# Substitutions in a minibinder against a Trichococcus nucleotidyltransferase-like protein

A tryptophan stood out at the site, on a helix near the end of the target chain, amid isoleucines, alanines, glutamates and lysines. The target was a nucleotidyltransferase-like protein from Trichococcus, possibly just one domain of it, and the binder was an 84-residue minibinder. All structures were computed, and every effect on binding was estimated from those models rather than measured.

Target sequence: MFRKETIKESISALPLKPGDYCVITGTALVMHGIKEETKDIDISCTKEAFHTLADQGYQIKQGDFARKVIYSDDVEIFEDWHRGDITMIEEVPIASLESVIVMKKQLGREKDWIDIAKIEAHLAQQ

Starting binder sequence: QVKKIKRSDDKLAFYLDNGDTFTVYKDKNKIRLYFVDKNNDVIPIGDSVEYKDDEEVDEKFFFLVDQLKKNPSLFFYIIFSSSQ

A model of the two together, with the target as the first chain:
């Protein structure tokens, strides 16, 4: 399980330049403080950065909405999946909560809708 | 007591004075109902209900919106009942 500090450590080890990526989905919710922990580290990167990773020989799989690099057992990096605003939290580029809602509506699983309800209640309290 | 109501094309949310939230979502051909307590714990209300087409789901969504606006206490009955 990954908490905010261990997420930051994992991100700092990635071979991705600032501006080329953001943290998405459940991992983003931990960084926003909406969840305490997550099982995986999910990242969206630009097509150019994804191409560079693919050339380095990482395993590539087709996900439902984008190709992804299996960077490690715990880290998946998606080709140009994220759309929307990015916010900096503790120097880490994080998908905005509004954009996480859009991504979770795409995923559409019951657990994703539970997360959507949680995010929107959080936003209304601000 | 209901402190605030927020409505959009696919959502009706009731925000209670104690920090709890009740939300109705239209998800394509489904209606989803959630209760979020003040501690941000989410309770799905029944199973999601599938409808045969967009017209039927819109009729049911609008009906729920109208009923809950007229009598917000009905959301307690919805919490304890199965699908519509």
């Amino acid at each position: 399980m990954f908490r905010k500090e261990t997420i930051k450590e994992s991100i700092s080890a990635l071979p991705l330049k600032p501006g080329d990526y953001c943290v998405i989905t459940g991992t983003a919710l931990v960084m926003h403080g909406i969840k305490e922990e997550t099982k995986d580290i999910d990242i969206s990167c630009t097509k150019e950065a994804f191409h560079t990773l693919a050339d380095q020989g990482y395993q590539i799989k087709q996900g439902d909405f984008a190709r992804k690099v299996i960077y490690s057992d715990d880290v998946e990096i998606f080709e140009d999946w994220h759309r929307g605003d990015i916010t900096m939290i503790e120097e880490v580029p994080i998908a905005s909560l509004e954009s996480v809602i859009v991504m979770k509506k795409q995923l559409g699983r019951e657990k994703d809708w539970i997360d959507i309800a949680k995010i929107e209640a959080h936003l209304a309290q601000q | 007591q209901v402190k605030k109501i927020k409505r959009s094309d696919d959502k009706l949310a009731f925000y209670l004075d104690n920090g709890d939230t009740f939300t109705v979502y239209k998800d394509k051909n489904k209606i989803r109902l959630y209760f979020v307590d003040k501690n941000n714990d989410v309770i799905p209300i029944g199973d999601s209900v599938e409808y045969k087409d967009d017209e039927e789901v819109d009729e049911k969504f609008f009906f729920l919106v109208d009923q809950l606006k007229k009598n917000p206490s009905l959301f307690f009955y919805i919490i304890f009942s199965s699908s519509q």

Below, residues numbered above 100 belong to the target, and the others to the binder unless stated.

The starting design laid a β-sheet against the helix. Y25, D27, R32 and Y34 surrounded the target's W113, while Y34, V36, N40, V42 and P44 covered the stretch from I114 to A121, and Y15 reached A124. Salt bridges joined D10 to K105, K11 to E120 and R32 to E110. This design was the first running best, and each step was made on, and compared with, the running best of the moment.

## Step 1: Y25P/N40R

Y25P/N40R was predicted to be very harmful. Y25, in strand 3, had rested against W113, I116, A117 and E120, hydrogen-bonding to the last, and N40 had lain beside K118. The variant had no reliable docked arrangement. Proline may have disrupted the strand, or arginine may have been repelled by the target lysine. Neither was kept.

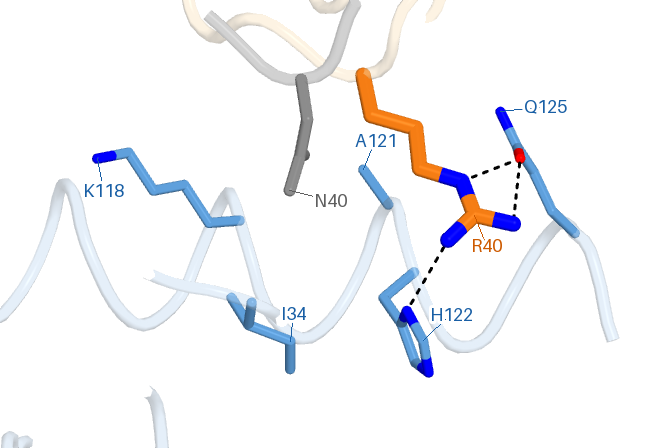
N40R near the target's I34, K118, A121, H122 and Q125, with the old side chain gray, the new one orange and target residues blue. Here and below, any dashes link polar atoms that lie close in one sampled model; the text follows the consensus of the predictions, so the two can differ.

## Step 2: Y15V/T21V

Y15V/T21V gave a better predicted binder and became the running best. V15, in strand 2, kept the tyrosine's contact with A124. Where T21 had only grazed A121, V21 sat against A121 and Q125. K4 gained hydrogen bonds to the backbone of A124 and Q126, and K6 met A124, although Y25 lost A117 and its bond to E120, and Y34 lost I114. Compact nonpolar side chains may have let the sheet settle closer to the alanine-rich end of the helix.

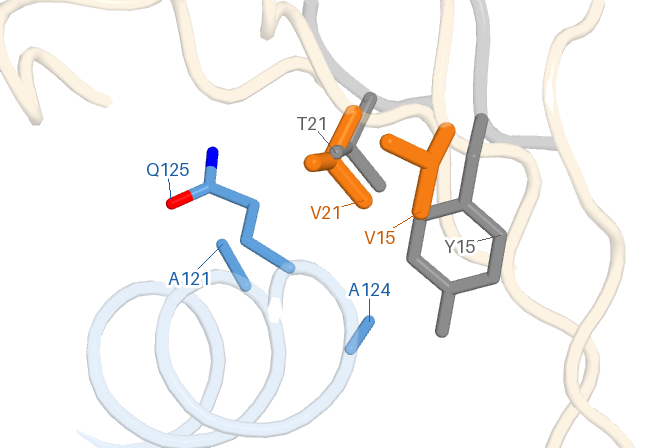
Y15V/T21V beside the target's A121, A124 and Q125.

## Step 3: D10Q/V21H

With D10Q/V21H, the design was a much poorer predicted binder, and the valine design stayed in place. The complex could not be modelled with confidence. Glutamine removed the charge that the loop residue D10 had offered K105, and histidine put a polar ring where V21 had fitted against A121 and Q125. Either could have been responsible.

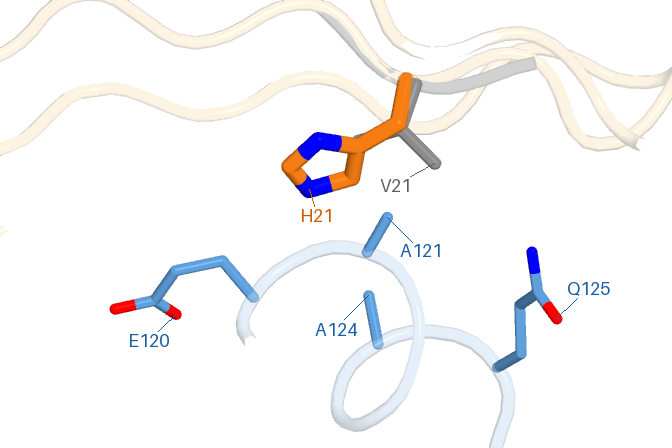
V21H with the target's E120, A121, A124 and Q125.

## Step 4: K4R/R32N

K4R/R32N was also predicted to do great harm and was discarded. K4, in strand 1, had bonded to the backbone of A124 and Q126 and touched Q125. R32 had paired with E110 while lying along W113. No dependable pose emerged. Arginine kept the charge at position 4, whereas asparagine is short and neutral, so position 32 seemed the likelier cause.

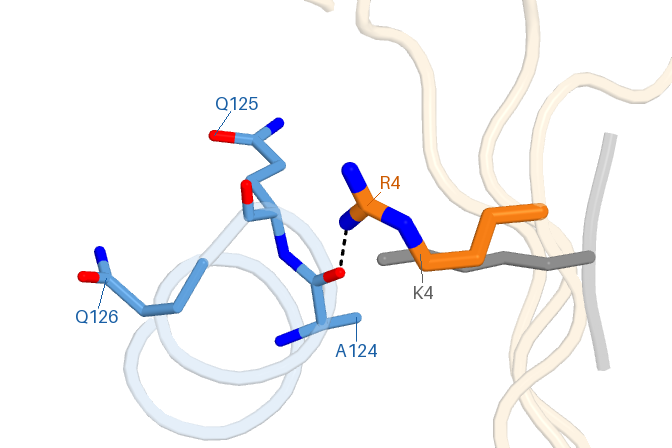
K4R near the target's A124, Q125 and Q126.

## Step 5: A13I/V36T

A13I/V36T was predicted to be helpful, and both substitutions were carried forward. A13 had hardly reached A124, but the longer I13 leaned against E120. T36, in strand 4, retained the valine's contact with A121 and gave up A117. K6 left A124 for a salt bridge with E120, T23 also met E120, Y25 reached K105, and K4 lost its bond to Q126. Fuller enclosure of the glutamate, with both nonpolar contact and opposite charge, may explain the gain.

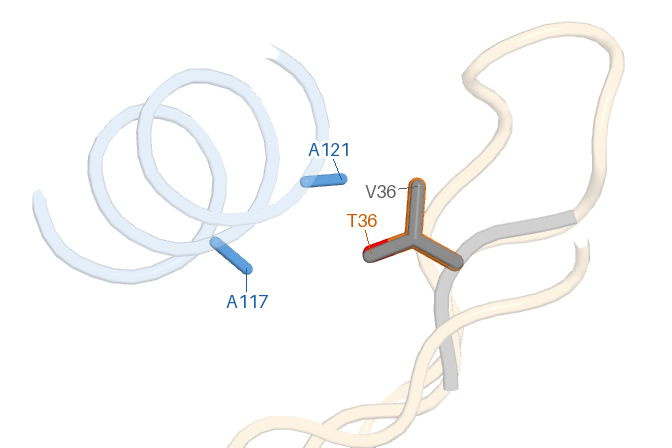
V36T facing the target's A117 and A121.

## Step 6: V21M/Y25I

A far poorer predicted binder came from V21M/Y25I, which was set aside. M21 touched A121 and Q125 as valine had. Y25 had by now spanned K105, W113, I116 and E120, with its hydrogen bond to E120 restored, but I25 merely brushed W113 and I116. T23 lost E120 and N40 lost a bond to the backbone of the target's I34, while K6 and I13 picked up A124. Isoleucine was probably too short to replace the ring.

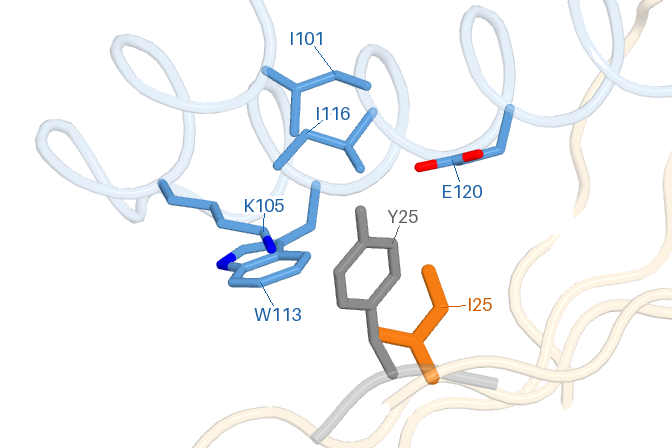
Y25I among the target's I101, K105, W113, I116 and E120.

## Step 7: I31L/N40G

I31L/N40G was predicted to be harmless but no help, so the running best was unchanged. Position 31 made no consistent target contact with either side chain. N40, in strand 5, had bonded to the backbone of the target's I34 and rested on K118, whereas glycine only skimmed K118. The K6 salt bridge to E120 also disappeared. These peripheral interactions appeared dispensable here.

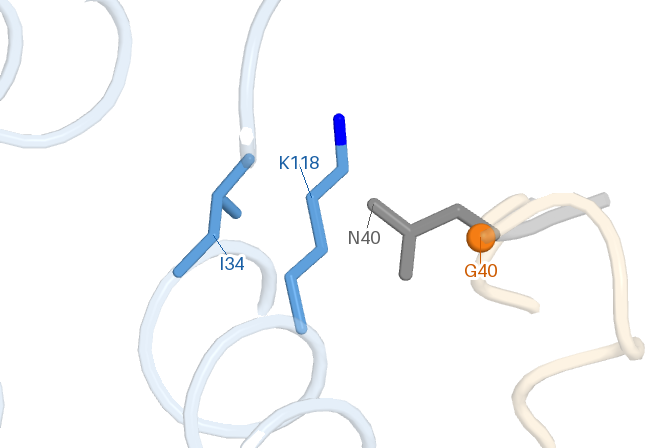
N40G beside the target's I34 and K118.

## Step 8: K4V/V42F

The prediction for K4V/V42F was severely harmful, and the pair was dropped. The variant could not be placed convincingly on the target. Valine could not supply the side-chain hydrogen bond from K4 to the A124 backbone. V42 had nestled among I114, A117 and K118, where a phenyl ring may have been too bulky.

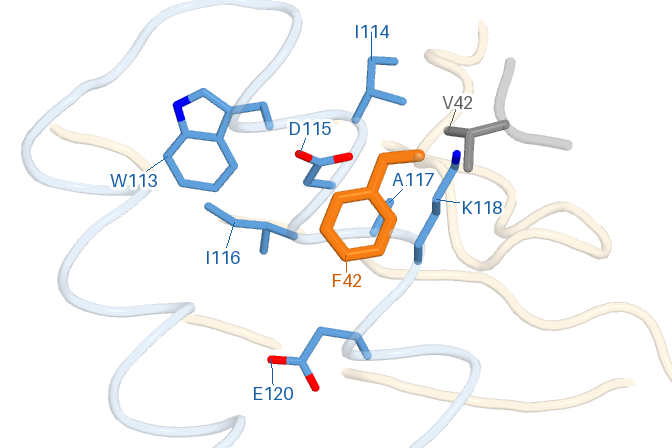
V42F laid onto the earlier design's pose, along the target's W113 to K118 and E120.

## Step 9: I13V/V42R

I13V/V42R made a much poorer predicted binder and was not retained. Its docking was uncertain, leaving no new contacts to read. Valine shortened the side chain that had reached E120. Arginine brought length and positive charge to the spot against I114, A117 and K118, plausibly crowding the helix and repelling the lysine.

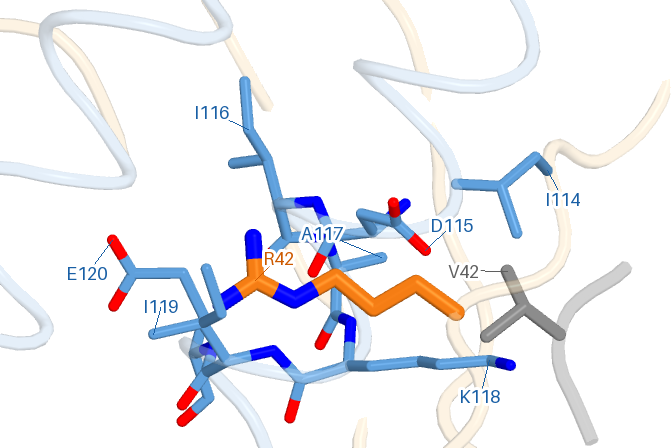
V42R laid onto the earlier design's pose, along the target's I114 to E120.

## Step 10: T23S/Y34F

T23S/Y34F was predicted to help and became the running best. S23 lost the threonine's contact with E120. F34, in strand 4, covered W113, I114 and A117 as tyrosine had, without the hydrogen bond to E110. D27 gained a hydrogen bond to W113, while Y25 lost K105, I116 and its bond to E120. The contacts, mostly losses, did not readily explain the improvement. A wholly nonpolar ring may have suited this patch, but the substitutions were not tested separately.

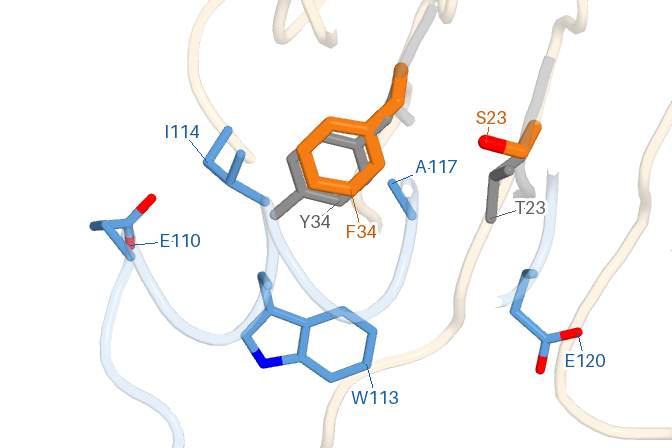
Y34F/T23S with the target's E110, W113, I114, A117 and E120.

## Step 11: D41N/V42A

D41N/V42A left predicted binding about the same and was not adopted. Neither residue at position 41 engaged the target steadily. A42 kept K118 but no longer reached I114 or A117, and P44 also slipped off I114. Position 42 therefore seemed to tolerate a smaller side chain more easily than a larger one.

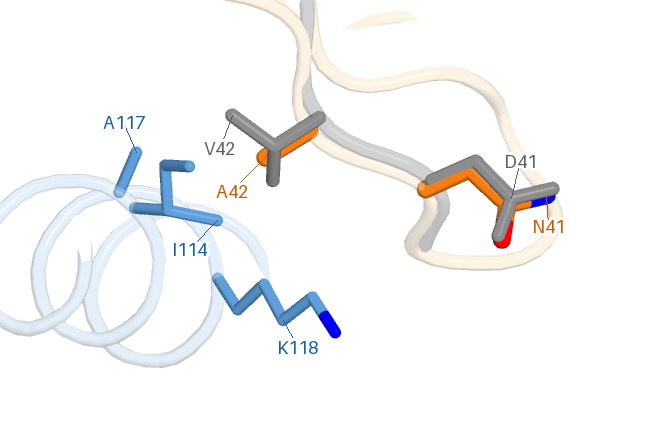
V42A/D41N near the target's I114, A117 and K118.

## Step 12: I13P/Y25M

I13P/Y25M was predicted to be strongly harmful and went no further. P13 touched A124 instead of E120. M25 kept the tyrosine's contacts with W113, A117 and E120 and added I116. N40 bonded to the backbone of the target's I34, but K4 lost its bond to A124 and K6 its salt bridge to E120. Proline lacks a backbone NH and may have distorted strand 2, although the missing aromatic ring at position 25 could also have mattered.

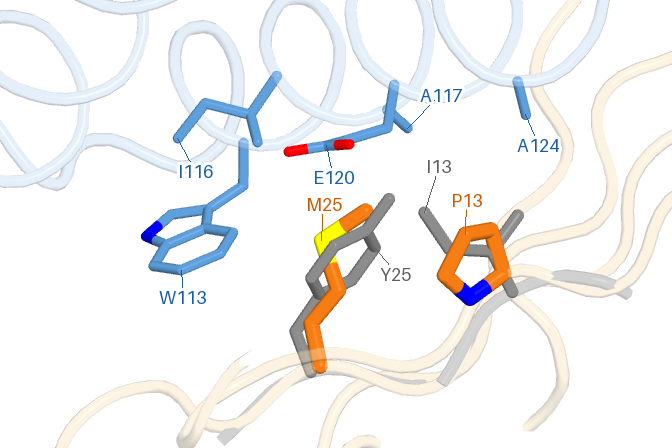
Y25M/I13P against the target's W113, I116, A117, E120 and A124.

## Step 13: F34M/V42K

The F34M/V42K variant was a far poorer predicted binder, so F34 and V42 stayed. No trustworthy complex was obtained. Flexible methionine replaced the flat ring against W113, I114 and A117, and lysine replaced the valine next to the target's K118. Weaker packing and like-charge repulsion were both possible causes.

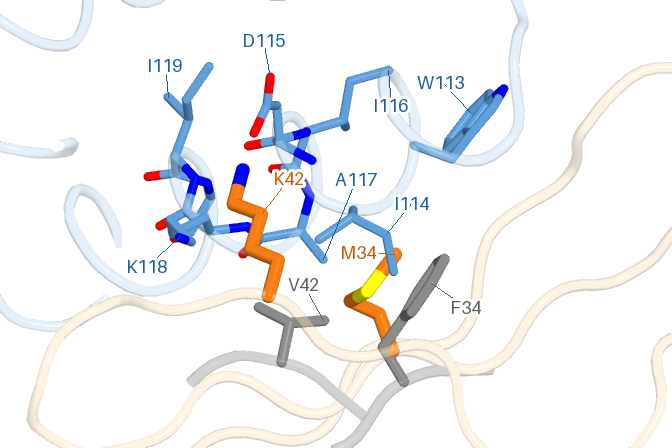
F34M/V42K laid onto the earlier design's pose, along the target's W113 to E120.

## Step 14: K26G/R32K

K26G/R32K was predicted to be very harmful and was rejected. K26 had made no regular target contact, and G26 came only faintly against W113. K32 still lay on W113 but lacked the arginine's salt bridge to E110, and D27 lost its hydrogen bond to W113. Positive charge alone may not have replaced arginine's reach and flat guanidinium group, though glycine could also have loosened strand 3.

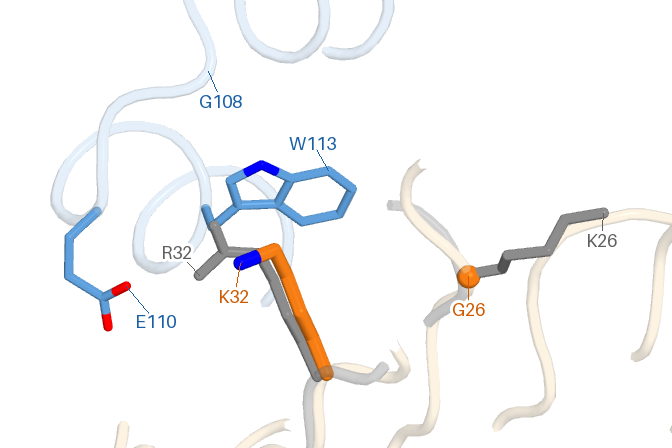
R32K/K26G near the target's G108, E110 and W113.

## Step 15: I13K/T36M

Great harm was predicted for I13K/T36M, and neither substitution was kept. The models gave no credible binding position. I13 had rested on E120 and T36 on A121. Lysine might have paired with the glutamate, but both substitutions traded β-branched, strand-favoring residues for long flexible ones, which may have fitted poorly so close to the helix.

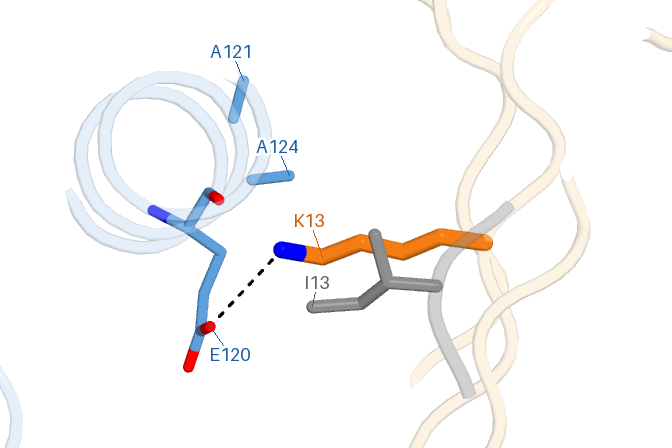
I13K with the target's E120, A121 and A124.

## Step 16: D10R/F34R

D10R/F34R yielded a much poorer predicted binder, and the running best stood. Again the placement was unresolved. R10 reversed the charge that had paired with K105, and R34 put a charged group on the nonpolar patch of W113, I114 and A117. Both were plausible liabilities, despite the nearby E110.

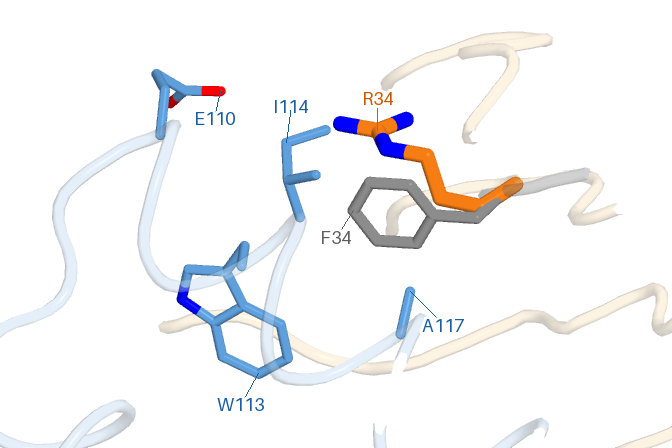
F34R laid onto the earlier design's pose, with the target's E110, W113, I114 and A117.

## Step 17: V21Y/P44M

V21Y/P44M was predicted to be highly harmful and was left out. It produced no well-defined complex. V21 had fitted against A121 and Q125, and P44 against I114. As with histidine and methionine at position 21, tyrosine may have been too large, though replacing the proline could also have reshaped strand 5.

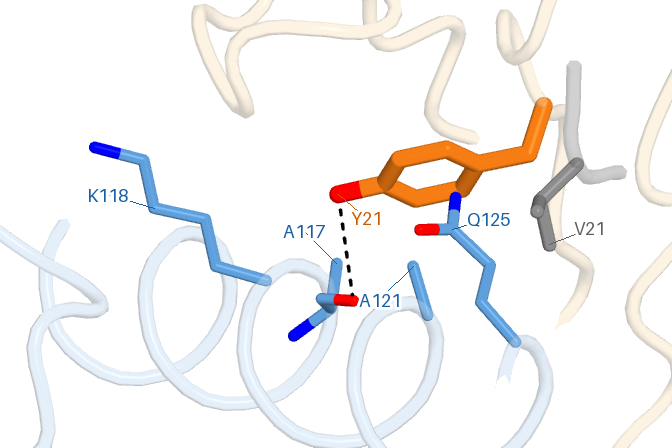
V21Y near the target's A117, K118, A121 and Q125.

## The final design

The overall best was the design from step 10, carrying A13I/Y15V/T21V/T23S/Y34F/V36T. It was a far better predicted binder than the start, and its interface was modelled with confidence.

Final binder sequence: QVKKIKRSDDKLIFVLDNGDVFSVYKDKNKIRLFFTDKNNDVIPIGDSVEYKDDEEVDEKFFFLVDQLKKNPSLFFYIIFSSSQ

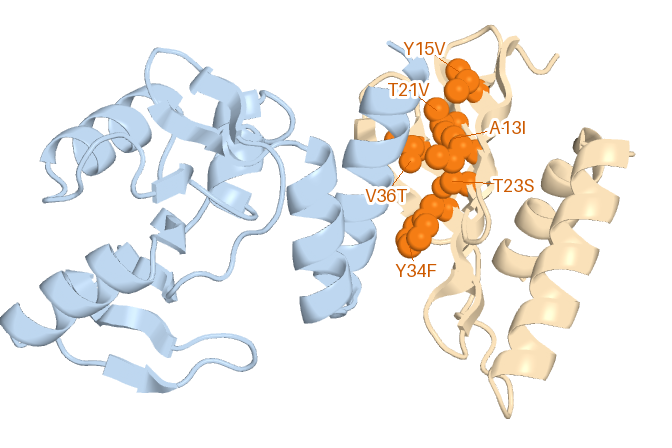
The final complex, with the target pale blue, the binder pale orange and side chains that differ from the start as orange spheres.

## What the predictions favored

Because substitutions came in pairs, preferences at single positions remained inferences. The predictions favored aromatic rings at binder positions 25 and 34, tyrosine and phenylalanine respectively, over the target's W113 and A117, with D27 hydrogen-bonding to the tryptophan. Toward A121, A124 and Q125 they favored compact β-branched residues: valine at 15 and 21 and threonine at 36. Isoleucine suited position 13, against E120, and a small nonpolar residue suited position 42, beside K118.

Around this core, the favored design matched the target's charges, with D10 opposite K105, R32 opposite E110, and K6 and K11 opposite E120, while K4 bonded to the A124 backbone. Substitutions at 31 and 41, and glycine at 40, were tolerated without benefit.

The predictions argued for avoiding proline at 13 or 25, large side chains at 21, 36 or 42, added positive charge near K118, replacement of D10 or R32, and loss of either aromatic ring against W113.